Mutations at the interface of a minibinder against a DUF3806 protein

The starting design is a helical minibinder of 63 residues that lays its first and fourth helices across strands and loops of the target, a DUF3806 domain-containing protein from Bacteroidota. All structures and binding effects here are computed, and none has been checked by experiment.

Target: MNSDQQKIKSLLTKLVEGQEFKIKPATKEQIDIFTQRAVDNNVDSKVIQQLVDLYEVADFFNYEIIIGFHHCDDLTIFEWWGDKELWLGQRDFNTLRWTNNKFCLGDASTISFSADYEFDTLIELIEGCIKDIDKANYLDQQTK

Starting design: NELEKWIVEQGIQIARFMLGDNAKDILDKAEEADSDIEKIEILLSNEKVRKAFIKVVKRRFLQ

A model of the two together, with the target as the first chain:
Amino acid sequence: MNSDQQKIKSLLTKLVEGQEFKIKPATKEQIDIFTQRAVDNNVDSKVIQQLVDLYEVADFFNYEIIIGFHHCDDLTIFEWWGDKELWLGQRDFNTLRWTNNKFCLGDASTISFSADYEFDTLIELIEGCIKDIDKANYLDQQTK
Amino acid sequence: NELEKWIVEQGIQIARFMLGDNAKDILDKAEEADSDIEKIEILLSNEKVRKAFIKVVKRRFLQ
């Protein structure tokens, strides 16, 4: 497990700390399916490697849609918004995407209620989601 | 109205995320519906989609 994968596992494990939740990696075959599709869709090799690093740690990580990623062999990743966009998953009503050469946490709906956030790396996207979750939890505690 | 359209958009998004490839039937039926209310009824008829939608509504608007 490389250093990026150790970081991803640490972040996802911390998210589900104290919960009965199992993080399960994708199989080699599933990752090969994803990789071929990403190549066929002209996804940059550095983006492919970051996503493979995630899928080797966790496939379909879905913590009650608080934060979740699609199955790596799900065609929806490549078929939702456009030819050069990937729909990676969800953070509540917001989407996790790769778009405009950035990882993005944002609202894809016609009526947008929240700002978009862009990140250079997948790990930064995951950290950004955790920060957003922590902010929401802090505000809930303030309403007591 | 705008709220109903928003709910349809969220229902579609949640259905695709929760059901993946298995969403095709429910999404096809919702697309054929004549009104946003009918689309909402179809999308939220699936238990996984409905439970996920309610959980997110609670987190965003009630907490």

On binder helix 1, Phe17 sits in a pocket that includes target Gly68, Phe69, His70 and Trp87, while Glu9 hydrogen-bonds to target Thr110. On helix 4, Arg59 forms a salt bridge with target Asp92. Side chains from both helices gather around the target's Phe93.

1. Mutating phenylalanine 17 to leucine lowers predicted affinity, and the starting sequence remains the working design. Phe17 touches target Asn62, Ile65, Gly68 through His70, Trp87, Gly89 and Gln90. The variant cannot be placed reliably, so its contacts are unknown, but leucine probably fills this pocket less well than a broad, flat ring.

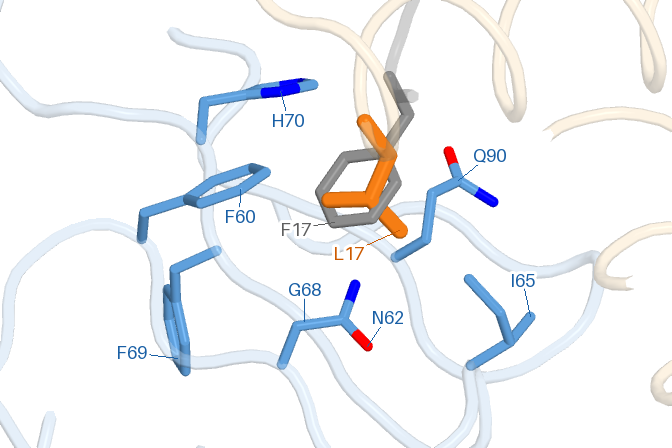
Phenylalanine 17 (gray) to leucine (orange), with target residues including Gly68, Phe69, His70 and Gln90 in blue. Here and below, any dashes link polar atoms that lie close in one sampled model; some don't hold up in repeat predictions, and the text doesn't count them.

2. With valine 56 changed to alanine, predicted affinity is higher, and the mutation is kept. This helix 4 position stays against target Asp92 and Phe93 but gives up target Ile65, which binder Ile14 now reaches. The smaller side chain may let the helices settle better, and alanine also favors a helix more than valine does.

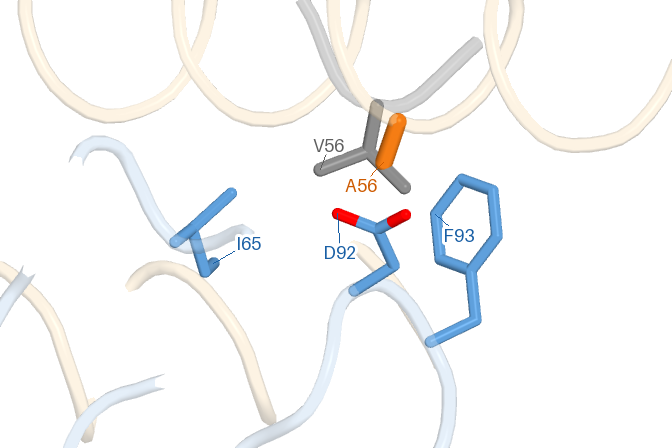
Valine 56 to alanine, beside target Ile65, Asp92 and Phe93.

3. Glutamine 13 to methionine raises predicted affinity and joins the working design. Gln13 only grazes the target in the preceding model, whereas Met13 rests against target Trp80, Trp81 and Trp87. A flexible, nonpolar chain plausibly suits these aromatic rings better than an amide. Binder Trp6 and Gln10 also gain hydrogen bonds to target Asp107, although Trp6 loses target Ser109 and Ile111.

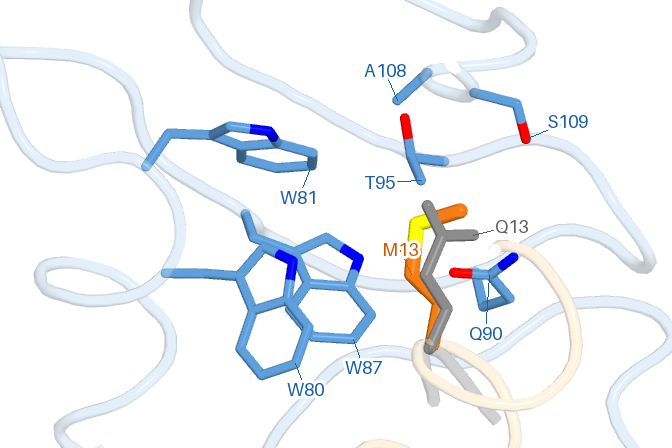
Glutamine 13 to methionine, near target Trp80, Trp81 and Trp87.

4. Phenylalanine 17 to histidine gives far lower predicted affinity and is dropped. No dependable binding arrangement emerges. Histidine keeps a flat ring but is smaller and more polar, which suggests that the pocket by target Phe69 and Trp87 needs hydrophobic bulk as well as shape.

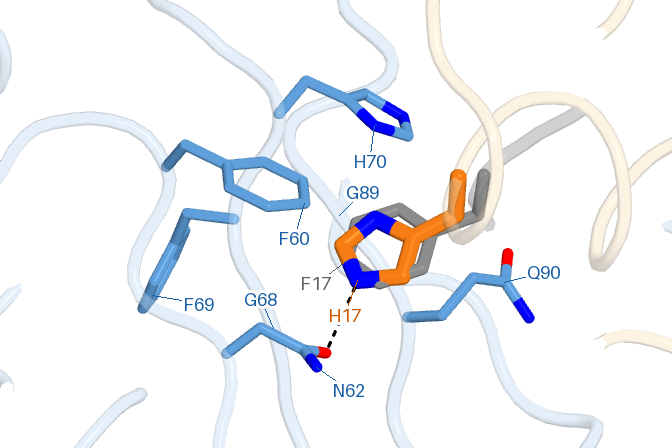
Phenylalanine 17 to histidine, among target Gly68, Phe69, His70 and Gln90.

5. This step pairs lysine 24 to glutamine with valine 57 to tryptophan. Predicted affinity is higher, and both are retained. Position 24, on helix 2, has no lasting contact in either form, while position 57 meets target Phe93 in both. Tryptophan may cover that ring more fully, but neither mutation is tested alone.

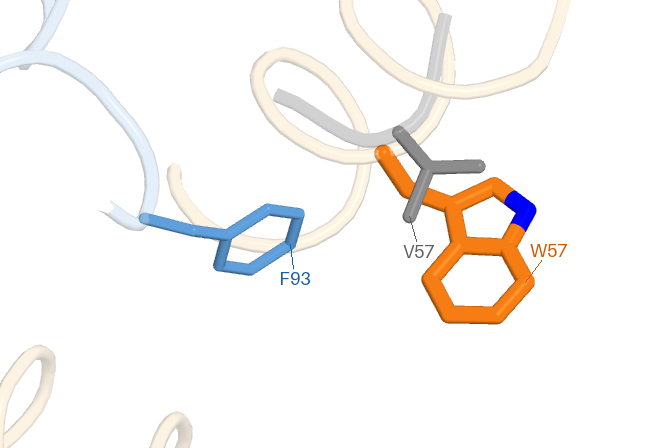
Valine 57 to tryptophan, beside target Phe93.

6. Changing tryptophan 6 to methionine makes predicted affinity far lower, so Trp6 stays. Its ring lies against target Phe93 and Phe113 and hydrogen-bonds to Asp107, whereas methionine holds no stable contact. Binder Glu2, Glu9 and Gln10 lose contacts too, suggesting that tryptophan anchors this end of helix 1.

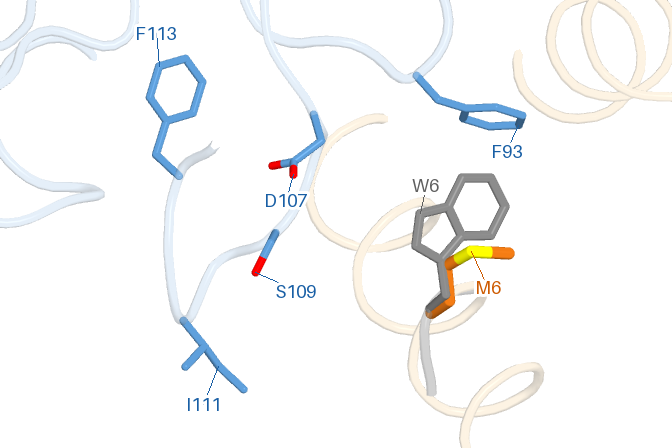
Tryptophan 6 to methionine, near target Phe93, Asp107 and Phe113.

7. For glutamate 9 to threonine, predicted affinity is lower, and the working design stands. Thr9 still touches target Thr110 but loses the hydrogen bonds to its backbone and side chain, along with the contact to Ser109. Threonine is probably too short to stand in for the carboxylate at this loop.

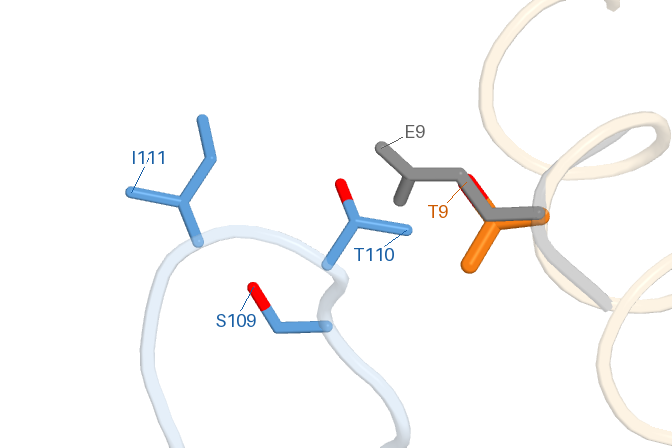
Glutamate 9 to threonine, beside target Ser109, Thr110 and Ile111.

8. Isoleucine 14 to valine leaves predicted affinity about the same and is not adopted. Both residues reach target Ile65 and Phe93, so isoleucine's extra carbon appears to add little.

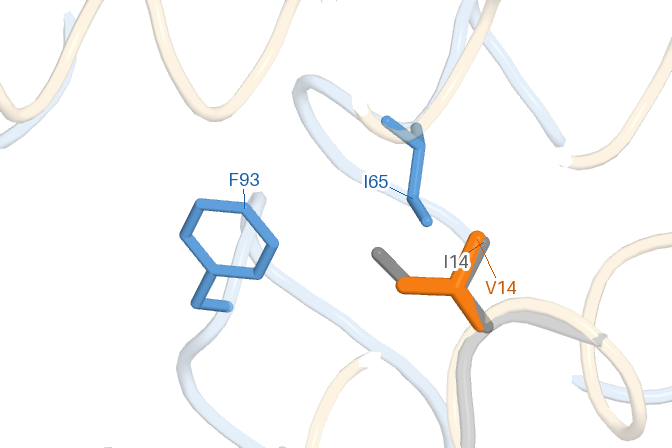
Isoleucine 14 to valine, with target Ile65 and Phe93.

9. This step combines glutamate 9 to leucine, glutamine 10 to glutamate, phenylalanine 53 to valine and arginine 59 to tyrosine. Predicted affinity is far lower, and all are discarded. The variant has no reliable placement, leaving only the old contacts as clues. Leucine cannot reproduce Glu9's hydrogen bonds, Glu10 would put negative charge beside target Asp107, Val53 offers less surface to target Phe93, and Tyr59 cannot form the salt bridge with target Asp92. Any of these could contribute.

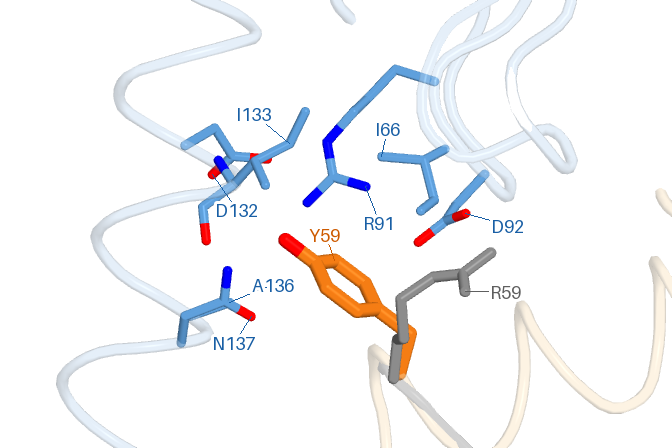
Arginine 59 to tyrosine, with the variant overlaid on the earlier design's pose, near target Ile66, Arg91 and Asp92.

10. Tryptophan 6 to phenylalanine lowers predicted affinity and is set aside. Phe6 still contacts target Phe93 and Phe113 but has no ring NH to donate to Asp107, and binder Gln10 also loses its bond to that aspartate. The penalty is milder than with methionine, consistent with both the aromatic surface and the hydrogen bond mattering.

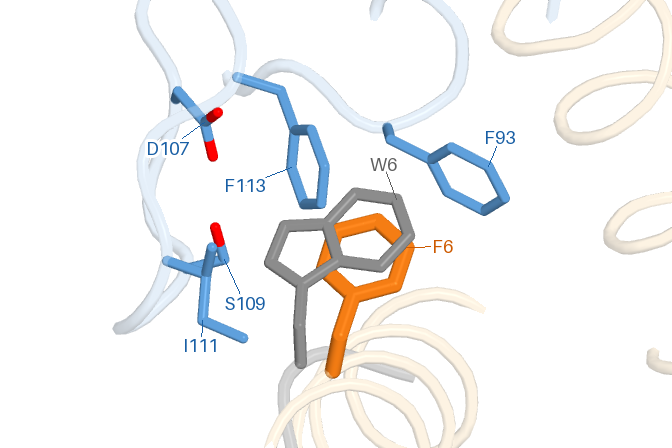
Tryptophan 6 to phenylalanine, near target Phe93, Asp107, Ser109 and Phe113.

11. Together, methionine 18 to tryptophan, glutamate 31 to serine, arginine 60 to phenylalanine and phenylalanine 61 to leucine give higher predicted affinity, and all are carried forward. Where Met18 touches only target Ile65, Trp18 spans target Asn62, Ile65 and Ile67, partly taking over from binder Ile14 and Phe17. Binder position 60 keeps target Phe93 but loses a hydrogen bond to the Phe113 backbone, and binder Ser31 and Leu61 make no persistent contact. Binder Arg59 and Leu62 newly reach target Ala136 and Leu139, respectively. Wider nonpolar coverage may explain the gain, though no single mutation can be credited.

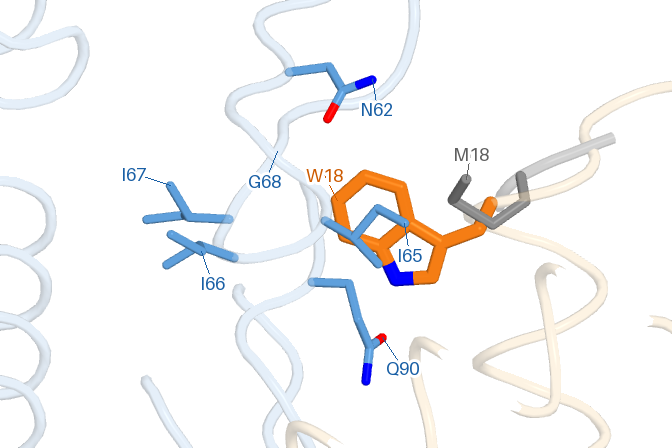
Methionine 18 to tryptophan, beside target Asn62, Ile65 and Ile67.

12. After tryptophan 18 to lysine and alanine 56 to isoleucine, predicted affinity is lower, and neither is kept. Lys18 only brushes target Asn62 and Ile65 and no longer reaches Ile67, as might be expected of a charged residue on a largely nonpolar patch. Ile56 retains target Asp92 and Phe93 but restores the branching removed in step 2, so it may share responsibility.

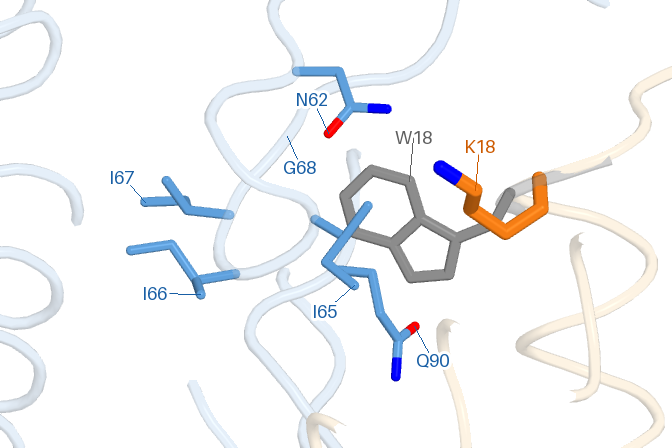
Tryptophan 18 to lysine, beside target Asn62, Ile65 and Ile67.

13. Glutamate 9 to histidine, with glutamine 63 to alanine, yields lower predicted affinity, and the pair is dropped. His9 touches target Ala108 and Ser109 but makes no hydrogen bond to Thr110, and binder Gln10 also loses hydrogen bonds. The binder's terminal Gln63 has only a marginal contact with target Asp132 to lose, making position 9 the likelier cause, in line with step 7.

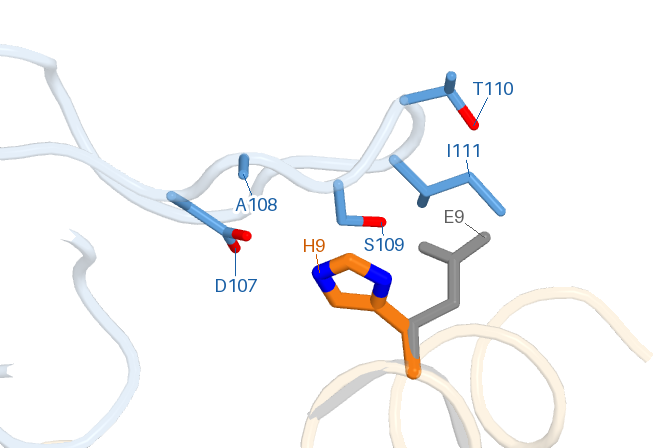
Glutamate 9 to histidine, near target Ala108, Ser109 and Thr110.

14. When phenylalanine 17 to tyrosine accompanies lysine 48 to glycine, predicted affinity is far lower, and the working design is unchanged. The modeled complex is too uncertain to interpret. Tyrosine's hydroxyl may be costly to bury in the pocket, while glycine removes a side chain that touches target Ile65 and may loosen helix 4.

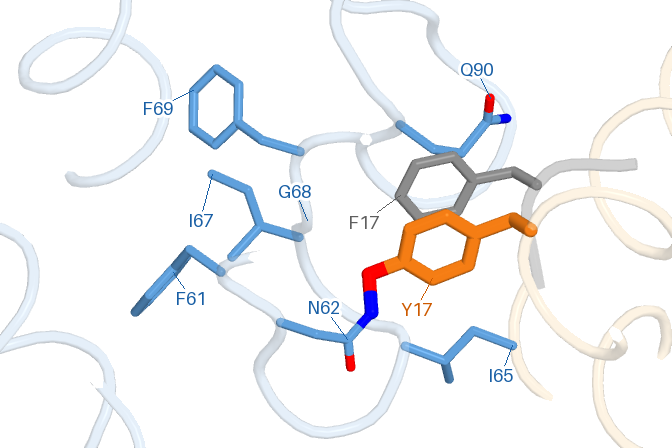
Phenylalanine 17 to tyrosine, near target Asn62, Gly68, Phe69 and Gln90.

15. With lysine 5 mutated to glycine, predicted affinity is essentially unchanged, and the working design keeps lysine. Lys5 only skims target Thr110, so there seems to be little contact to lose.

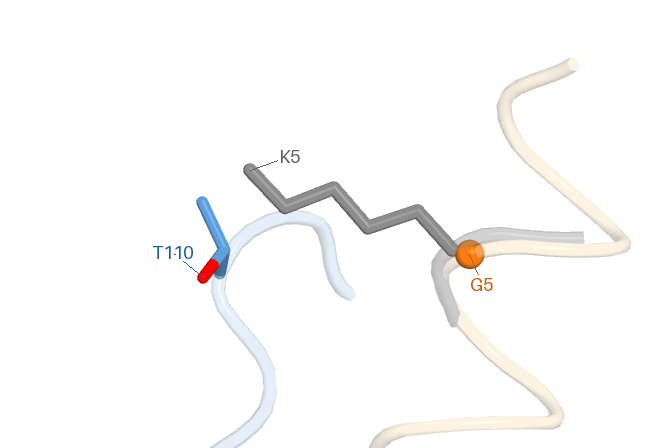
Lysine 5 to glycine, near target Thr110.

16. Methionine 13 to glutamate plus phenylalanine 17 to tyrosine gives far lower predicted affinity, and both are rejected. Glu13 makes only glancing contact where Met13 lies against target Trp81, Trp87 and Ala108. Tyr17 does occupy the pocket here, hydrogen-bonding to the backbone of target Gly68 and Phe69. Placing a charge among the tryptophans is a plausible cause, although a cost from tyrosine cannot be excluded.

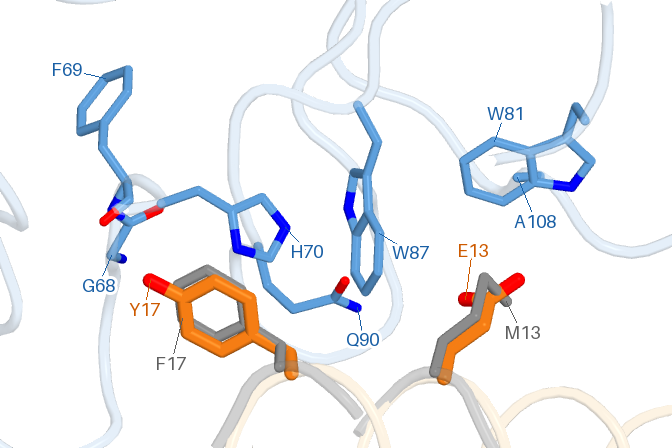
Methionine 13 to glutamate and phenylalanine 17 to tyrosine, with target Gly68, Phe69, Trp81 and Trp87.

The best design overall is the one from step 11, which also carries the mutations of steps 2, 3 and 5. Its predicted affinity is far higher than that of the starting design, and its interface is modeled with confidence.

Final design: NELEKWIVEQGIMIARFWLGDNAQDILDKASEADSDIEKIEILLSNEKVRKAFIKAWKRFLLQ

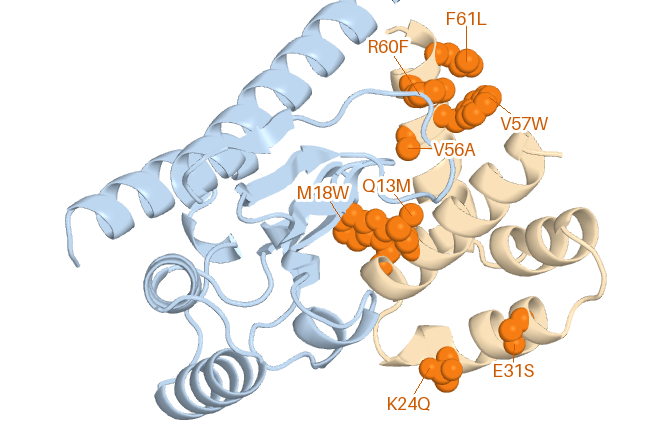
The final complex, with the target in pale blue, the binder in pale orange and side chains that differ from the start as orange spheres.

The predictions favor a binder whose first helix combines hydrophobic anchors with well-placed polar groups. Phe17 fills the pocket by target Phe69 and Trp87, and Trp6 supplies both an aromatic face for target Phe93 and Phe113 and a hydrogen bond to Asp107. Binder Glu9 and Gln10 hydrogen-bond to the target loop from Asp107 to Thr110. Nonpolar methionine at position 13 suits the target's tryptophans. On helix 4, the predictions favor a small residue at position 56, with Arg59 retained opposite target Asp92. Aromatic residues at 57 and 60 around target Phe93, and at 18 over target Ile65 and Ile67, also appear suitable, though they are introduced only alongside other mutations.

The changes to avoid are smaller or more polar residues at binder position 17, replacement of Trp6, loss of Glu9's hydrogen bonds and, more tentatively, charge at 13 or 18. Glycine at 5 and valine at 14 make little predicted difference.